The surface covered by this nanobody was mostly helical, with one exposed strand alongside, and it mixed hydrophobic side chains with a few charged ones. It belonged to a minor capsid protein from Ruminococcus sp. All structures were computed, and each change was judged from a predicted interface rather than by experiment.

Target sequence: MAGVTITLNMAAVKERLQEAAQRAVADTAMAALKDCNYYCKQDQGQLIASSQIHSEPEKGILRWKTPYARRQYYLDAARKKPNPNARKMWAHHAASVHGAEWLLRMQTAFTKYAKER

Starting nanobody: QVQLVESGGGSVQAGGSLRLSCAASGSISSTTYMAWFRQAPGKGREGVAVINRSIAYGDAVKGRFTISQDNAKNTLYLQMNSLKPEDTAMYYCAASTIDIDVDEGTLFFGPFYWGQGTQVTVSS

Predicted complex (target, then binder):
């Protein structure tokens, strides 16, 4: 699909919009991380801790990084756990429950931040 | 890629109802979130409702608007009841995705795709 672009001071406008988007994504990513970790397996606590260390909220990236993260993500068998809400595919589950809220929050935040600058 | 076409906008007196429709085509999957946004003159774009397996509403419309979708026809609806002059805005259909890359162990948000909008005007 072809678009039409009107050029004004595109560099300054582009930078302002990029900053607003980055802030909106970061706010939303932090909320999404909390929701995902509500369902995250807490075996030895390493999965949740890795997500807090390795996530890049300003880029919208949530990352669980341990030697067994991928196996734990898909492992169907449940073991006794400190977290009664833990389940396999915790990010998919969190998205199915909360994803609409995340997207509403993100666009609302973008509109707010784009206006402040 | 997703293409979105809105219809059903118009003028109505306060207290009235309207039903907006959005025909969607292209790459639509179980990870696609469909949404309605609106923009009043002089204001930023405001989230109205988002739907996938769950639904979220903006505070200003809770209890008055209902989002729904007909998966067989790839059609999104917004039933707007008890309309107020403050609901006057251009209403946009939108779509986005929430993607999970298990090889990278990451969750990330896709871009928003937007329709052209349909005008809703509510008069006193």
């Amino acid at each position: 699909m072809a678009g039409v672009t009107i050029t004004l001071n595109m560099a300054a406008v582009k930078e302002r919009l990029q900053e607003a988007a980055q802030r909106a994504v970061a706010d939303t990513a932090m909320a999404a991380l909390k929701d995902c970790n509500y369902y995250c397996k807490q075996d030895q606590g390493q999965l949740i801790a890795s997500s807090q260390i390795h996530s890049e909220p300003e880029k919208g990236i949530l990352r669980w990084k341990t030697p067994y993260a991928r196996r734990q993500y898909y492992l169907d068998a449940a073991r006794k756990k400190p977290n009664p809400n833990a389940r396999k595919m915790w990010a998919h589950h969190a998205a199915s429950v909360h994803g609409a809220e995340w997207l509403l929050r993100m666009q609302t935040a973008f509109t707010k931040y784009a206006k402040e600058r | 890629q997703v293409q979105l076409v809105e219809s059903g906008g118009g003028s109505v007196q306060a207290g009235g109802s309207l039903r907006l429709s959005c025909a969607a085509s292209g790459s639509i999957s179980s990870t696609t979130y469909m949404a309605w946004f609106r923009q009043a003159p002089g204001k930023g774009r405001e989230g109205v409702a988002v739907i996938n397996r769950s639904i979220a509403y903006g505070d200003a419309v809770k209890g008055r608007f209902t989002i729904s979708q007909d998966n067989a026809k790839n059609t999104l609806y917004l039933q707007m009841n008890s309309l107020k002059p403050e609901d006057t805005a251009m209403y946009y259909c939108a779509a986005s995705t929430i993607d999970i890359d298990v090889d990278e162990g990451t969750l990330f948000f896709g871009p928003f795709y937007w329709g052209q909008g349909t005008q809703v005007t509510v008069s006193s």

Residues are numbered sequentially along each chain, without an antibody numbering scheme. The starting design served as the first lead.

## Mutant 1: I100R and V102I

In the binder's CDR3 loop, Ile100 lay against target Ala91 and His92, and Val102 against target Tyr73 and Tyr74. The double mutant was predicted to bind far worse. No reliable pose emerged, so new contacts could not be read, and neither change could be blamed alone.

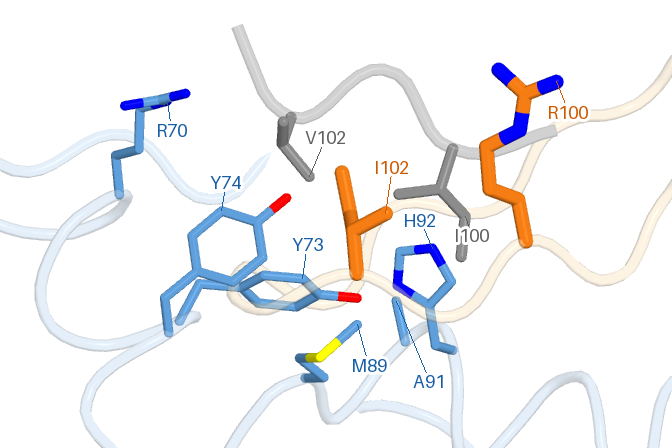
I100R and V102I laid onto the earlier pose, with old side chains gray, new ones orange, and target residues, including Tyr73, Tyr74, Ala91 and His92, blue. The close-ups each come from a single predicted structure, whose polar contacts are dashed; the text counts only contacts that most of the models share.

## Mutant 2: R53K and F108R

Binder Arg53, in CDR2, rested on target Ser96, while Phe108, in CDR3, only grazed target Gly60. The predicted effect was positive, and this mutant became the current lead. Lys53 only brushed Ser96, but Arg108 lay against target Ile61. Arginine's long aliphatic stem may have suited that hydrophobic neighbor, although the two changes were never separated.

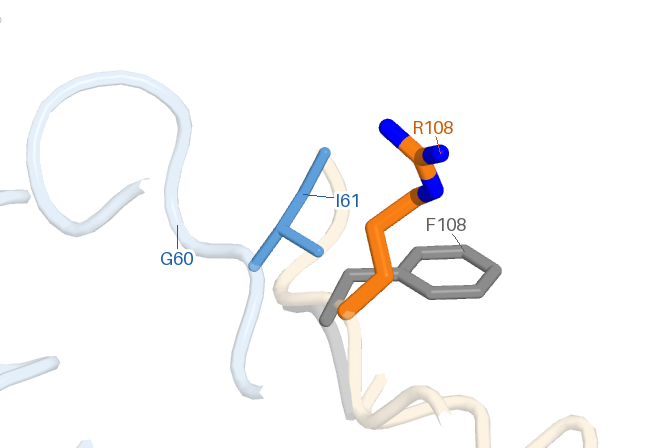
F108R beside target Gly60 and Ile61.

## Mutant 3: F109H and F112H

Both changes fell in CDR3. Binder Phe109 sat among target Thr28, Ala29, Ala32, Trp102, Leu103 and Met106, with a backbone hydrogen bond to Gly60; binder Phe112 also touched Leu103. Predicted binding was much worse, and the mutant could not be placed with confidence. Two smaller, more polar rings probably suited this greasy patch poorly.

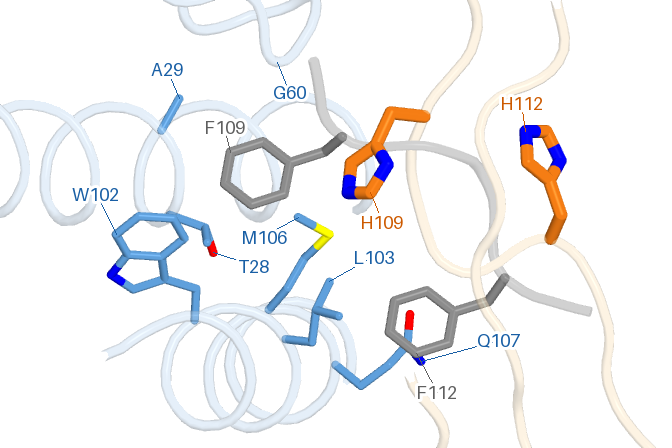
F109H and F112H laid onto the earlier pose, near target Trp102, Leu103 and Met106.

## Mutant 4: T31N

Binder Thr31, in CDR1, had no consistent contact with the target. The mutant was predicted to bind better, and Asn31 was carried forward. It made no lasting contact either, so the contacts left the gain unexplained.

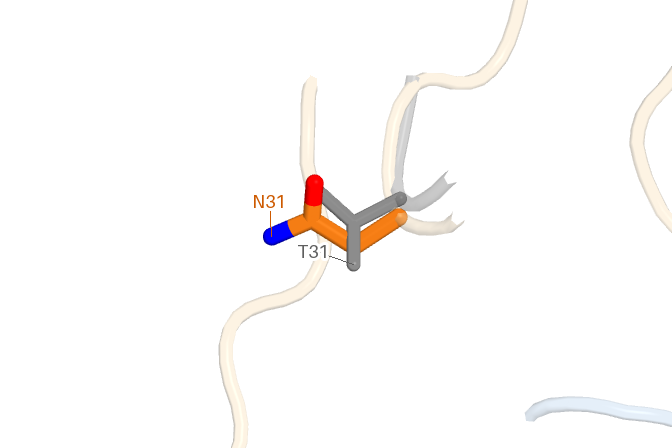
T31N, with no target residue close enough to draw.

## Mutant 5: G105M

Binder Gly105, in CDR3, formed a backbone hydrogen bond with target Trp64. Methionine had a positive predicted effect and joined the current lead. The bond persisted, and the new side chain reached target Trp64, Ala69 and Tyr73. A flexible hydrophobic chain apparently filled space that glycine had left empty.

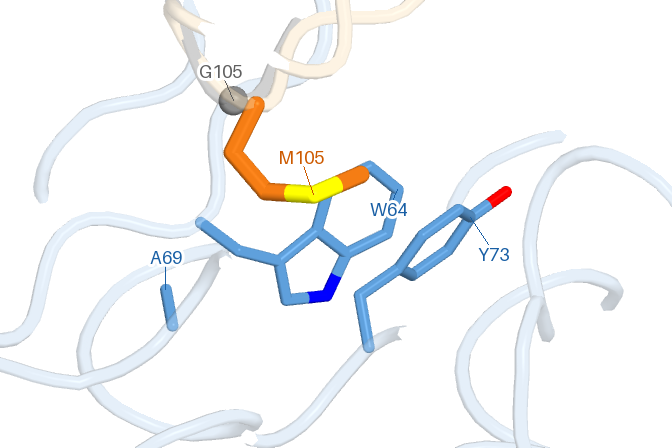
G105M among target Trp64, Ala69 and Tyr73.

## Mutant 6: G58Y

Binder Gly58, in CDR2, made only glancing contact with target Leu104. The mutant was predicted to bind worse and was set aside. Tyrosine touched Leu104 just as lightly, so its bulk added nothing visible, and the reason for the loss remained unclear.

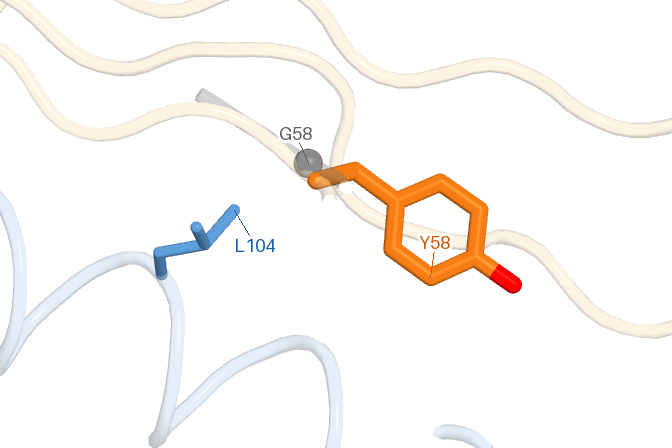
G58Y near target Leu104.

## Mutant 7: L107I

Binder Leu107, in CDR3, shared a backbone hydrogen bond with target Leu62 and nestled against Leu62 and Trp102. The predicted effect was negative. Isoleucine kept its hold on Leu62 but traded Trp102 for target Trp64 and Ala91. Binder Thr106 also lost target Ile61, while binder Met105 gained target Arg70. Branching closer to the backbone probably shifted the loop, suggesting that shape mattered as well as hydrophobicity.

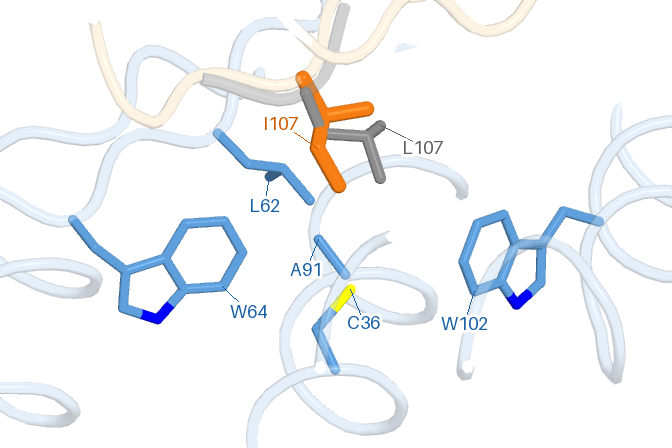
L107I with target Leu62, Trp64, Ala91 and Trp102.

## Mutant 8: V50W and V102Q

Binder Val50, in CDR2, covered target Ala100, Leu103 and Leu104, and binder Val102 met target Tyr73 and Tyr74. This pair was predicted to bind much worse. Trp50 retained only Ala100; Gln102 hydrogen-bonded to Tyr74 but lost Tyr73. Binder Ser54 also lost its hydrogen bonds to the backbone of target Ser96 and Val97. Tryptophan may have pushed CDR2 away, though either change could have contributed.

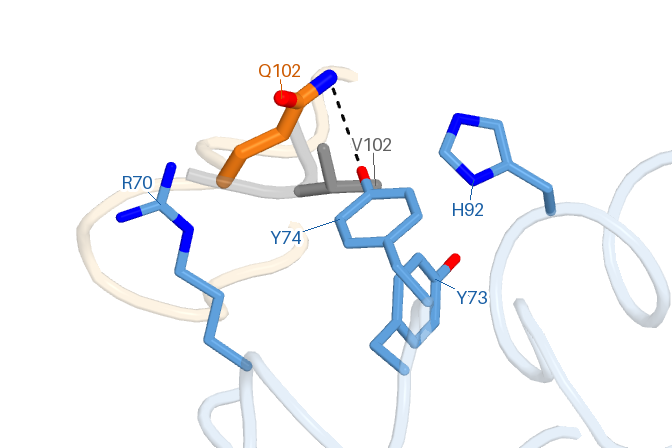
V102Q near target Arg70, Tyr73, Tyr74 and His92.

## Mutant 9: I100R

Here binder Ile100, which leaned on target Ala91 and His92, was changed alone. Predicted binding was worse than for the current lead. Arginine merely skimmed target His92 and Ala95, and the binder's Val102 and Ala56 lost target Tyr73 and Leu104, respectively. A compact hydrophobic group seemed to fit here better than a long charged one, which may also partly explain mutant 1.

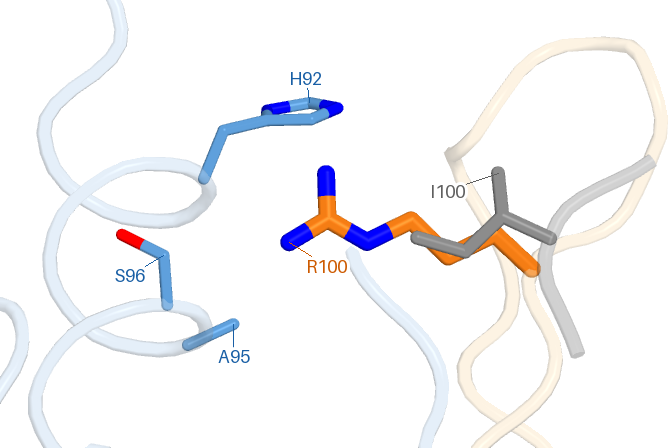
I100R near target His92, Ala95 and Ser96, with the old binder laid onto the new pose.

## Mutant 10: Y57D

Binder Tyr57, in CDR2, was only just in contact with target Leu104. Aspartate had a negative predicted effect. Its own contact was equally faint, but neighboring binder Ala56 lost Leu104. The aromatic ring may have helped position CDR2, an indirect role that the contacts could only suggest.

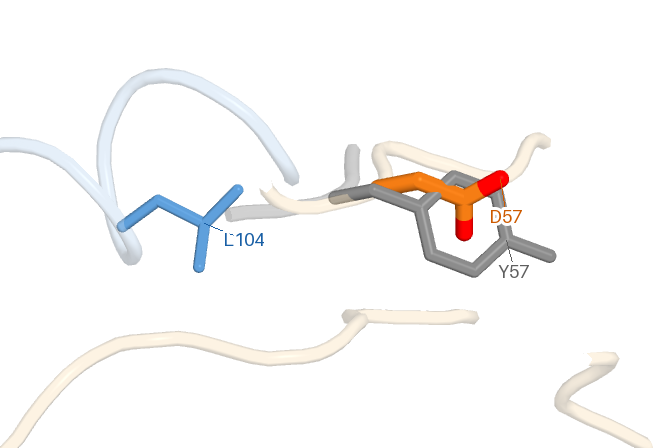
Y57D near target Leu104.

## Mutant 11: D103E

Binder Asp103, in CDR3, formed a salt bridge with target Arg70. The predicted effect was neutral, so the current lead kept aspartate. Glutamate made the same bridge, presumably because the flexible arginine could accommodate an extra methylene group.

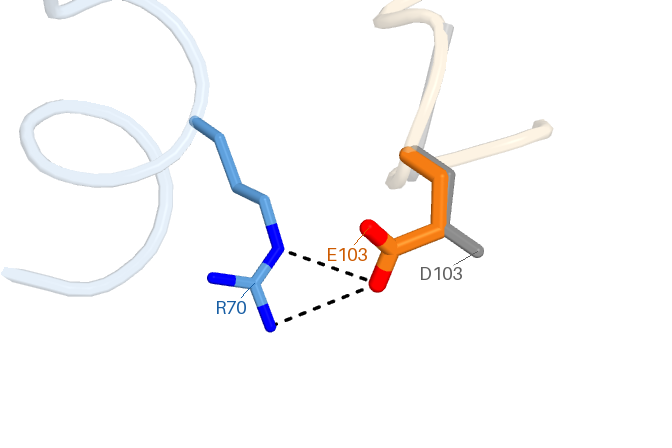
D103E beside target Arg70.

## Mutant 12: F109Y

Binder Phe109 occupied the pocket lined by target Thr28, Ala29, Ala32, Gly60, Trp102, Leu103 and Met106. With tyrosine there, the design was predicted to bind worse. Tyr109 gained a hydrogen bond to the backbone of Thr28 and kept most contacts, but lost Ala32. The bond probably did not repay the cost of fitting a hydroxyl into a largely nonpolar site.

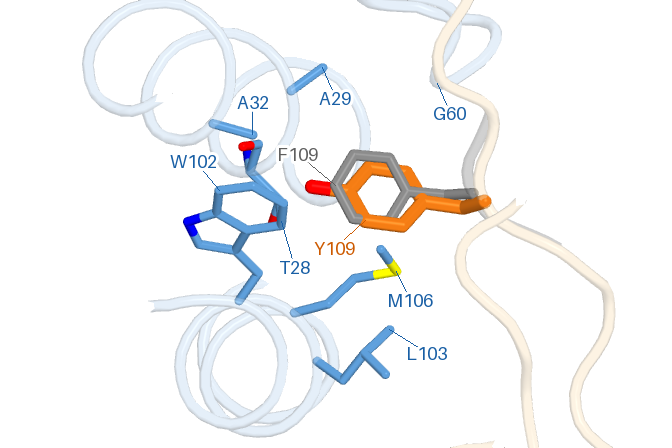
F109Y among target Thr28, Ala32, Trp102 and Met106.

## Mutant 13: M105Y

Binder Met105 touched target Trp64, Ala69 and Tyr73. The predicted effect was strongly negative. Tyrosine preserved the backbone bond to Trp64, but its ring lay against Ala69 and target Arg70 instead of Trp64 and Tyr73. Binder Asp103 lost its salt bridge, and binder Val102 lost Tyr73. The large, rigid ring seemingly disturbed this whole stretch of CDR3.

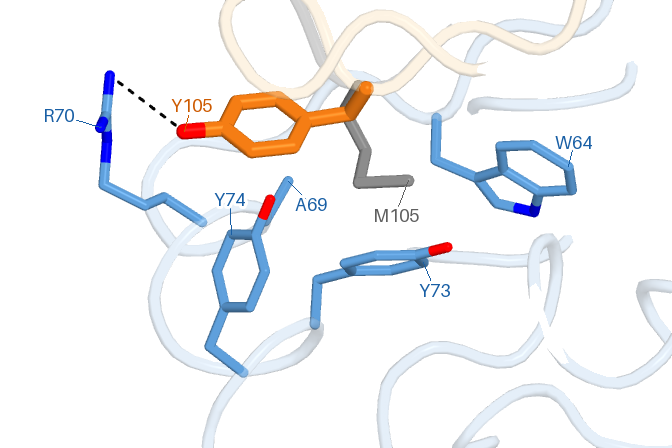
M105Y with target Trp64, Ala69, Arg70 and Tyr73.

## Mutant 14: F109Y and F112R

Binder Phe109 filled the pocket around target Trp102 and Met106, and binder Phe112 covered target Leu103. The pair was predicted to bind far worse. Tyr109 lost target Ala29, Ala32 and Trp102, while Arg112 gave up Leu103 for a hydrogen bond to target Gln107. Because F109Y alone had cost less, F112R probably deepened the loss by removing hydrophobic support.

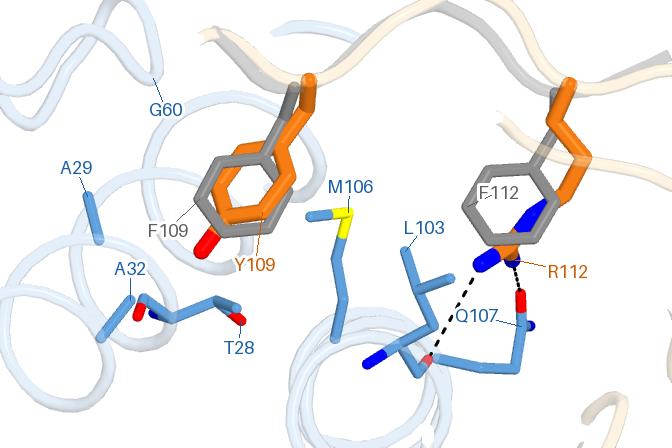
F109Y and F112R near target Thr28, Leu103, Met106 and Gln107.

## Mutant 15: D103W and M105V

Binder Asp103 paired with target Arg70, and binder Met105 touched target Trp64, Ala69 and Tyr73. Predicted binding was essentially unchanged, and the current lead stood. Trp103 replaced the salt bridge with packing and a backbone hydrogen bond to Arg70. Val105 kept methionine's partners and added Arg70, while binder Thr106 lost target Ile61 and Arg63. The salt bridge thus appeared replaceable, although opposing effects may have canceled.

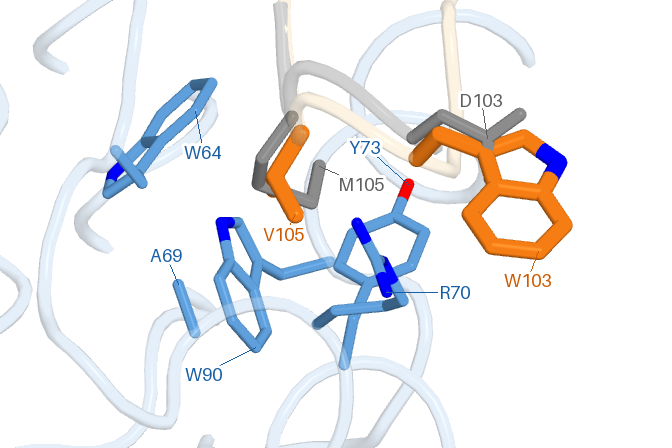
D103W and M105V among target Trp64, Ala69, Arg70 and Tyr73.

## The final design and the target's preferences

The best design was mutant 5, carrying T31N, R53K, G105M and F108R. It had a confidently modelled interface and was predicted to bind far better than the start.

Final nanobody: QVQLVESGGGSVQAGGSLRLSCAASGSISSNTYMAWFRQAPGKGREGVAVINKSIAYGDAVKGRFTISQDNAKNTLYLQMNSLKPEDTAMYYCAASTIDIDVDEMTLRFGPFYWGQGTQVTVSS

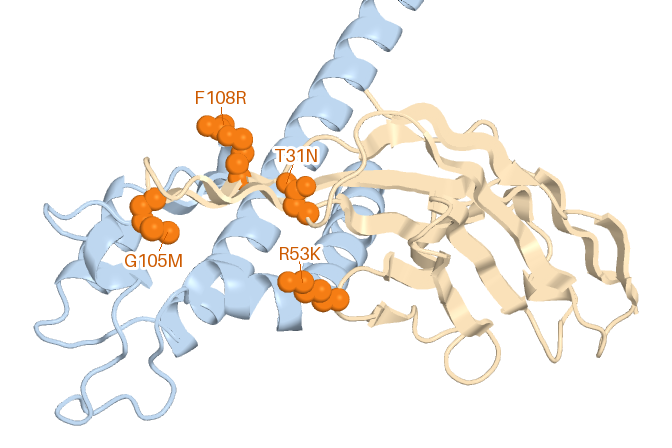
The final complex, with the target pale blue, the binder pale orange and the changed side chains as orange spheres.

The predictions favored a CDR3 whose backbone bonded to target Gly60, Leu62 and Trp64 while well-fitted hydrophobic side chains covered the helices. In the binder, that meant phenylalanine at 109 and 112, leucine at 107, isoleucine at 100, and methionine, or possibly valine, at 105. Position 103 accepted either acid opposite target Arg70, and tryptophan alongside Val105. The valines at binder positions 50 and 102 looked worth keeping, though they were changed only in pairs. At the margins, the predictions favored Asn31, Tyr57, Gly58, and Lys53 together with Arg108.

They disfavored polar or charged groups on the hydrophobic patches, a bulky ring at binder position 105, and new hydrogen bonds gained at the expense of close packing.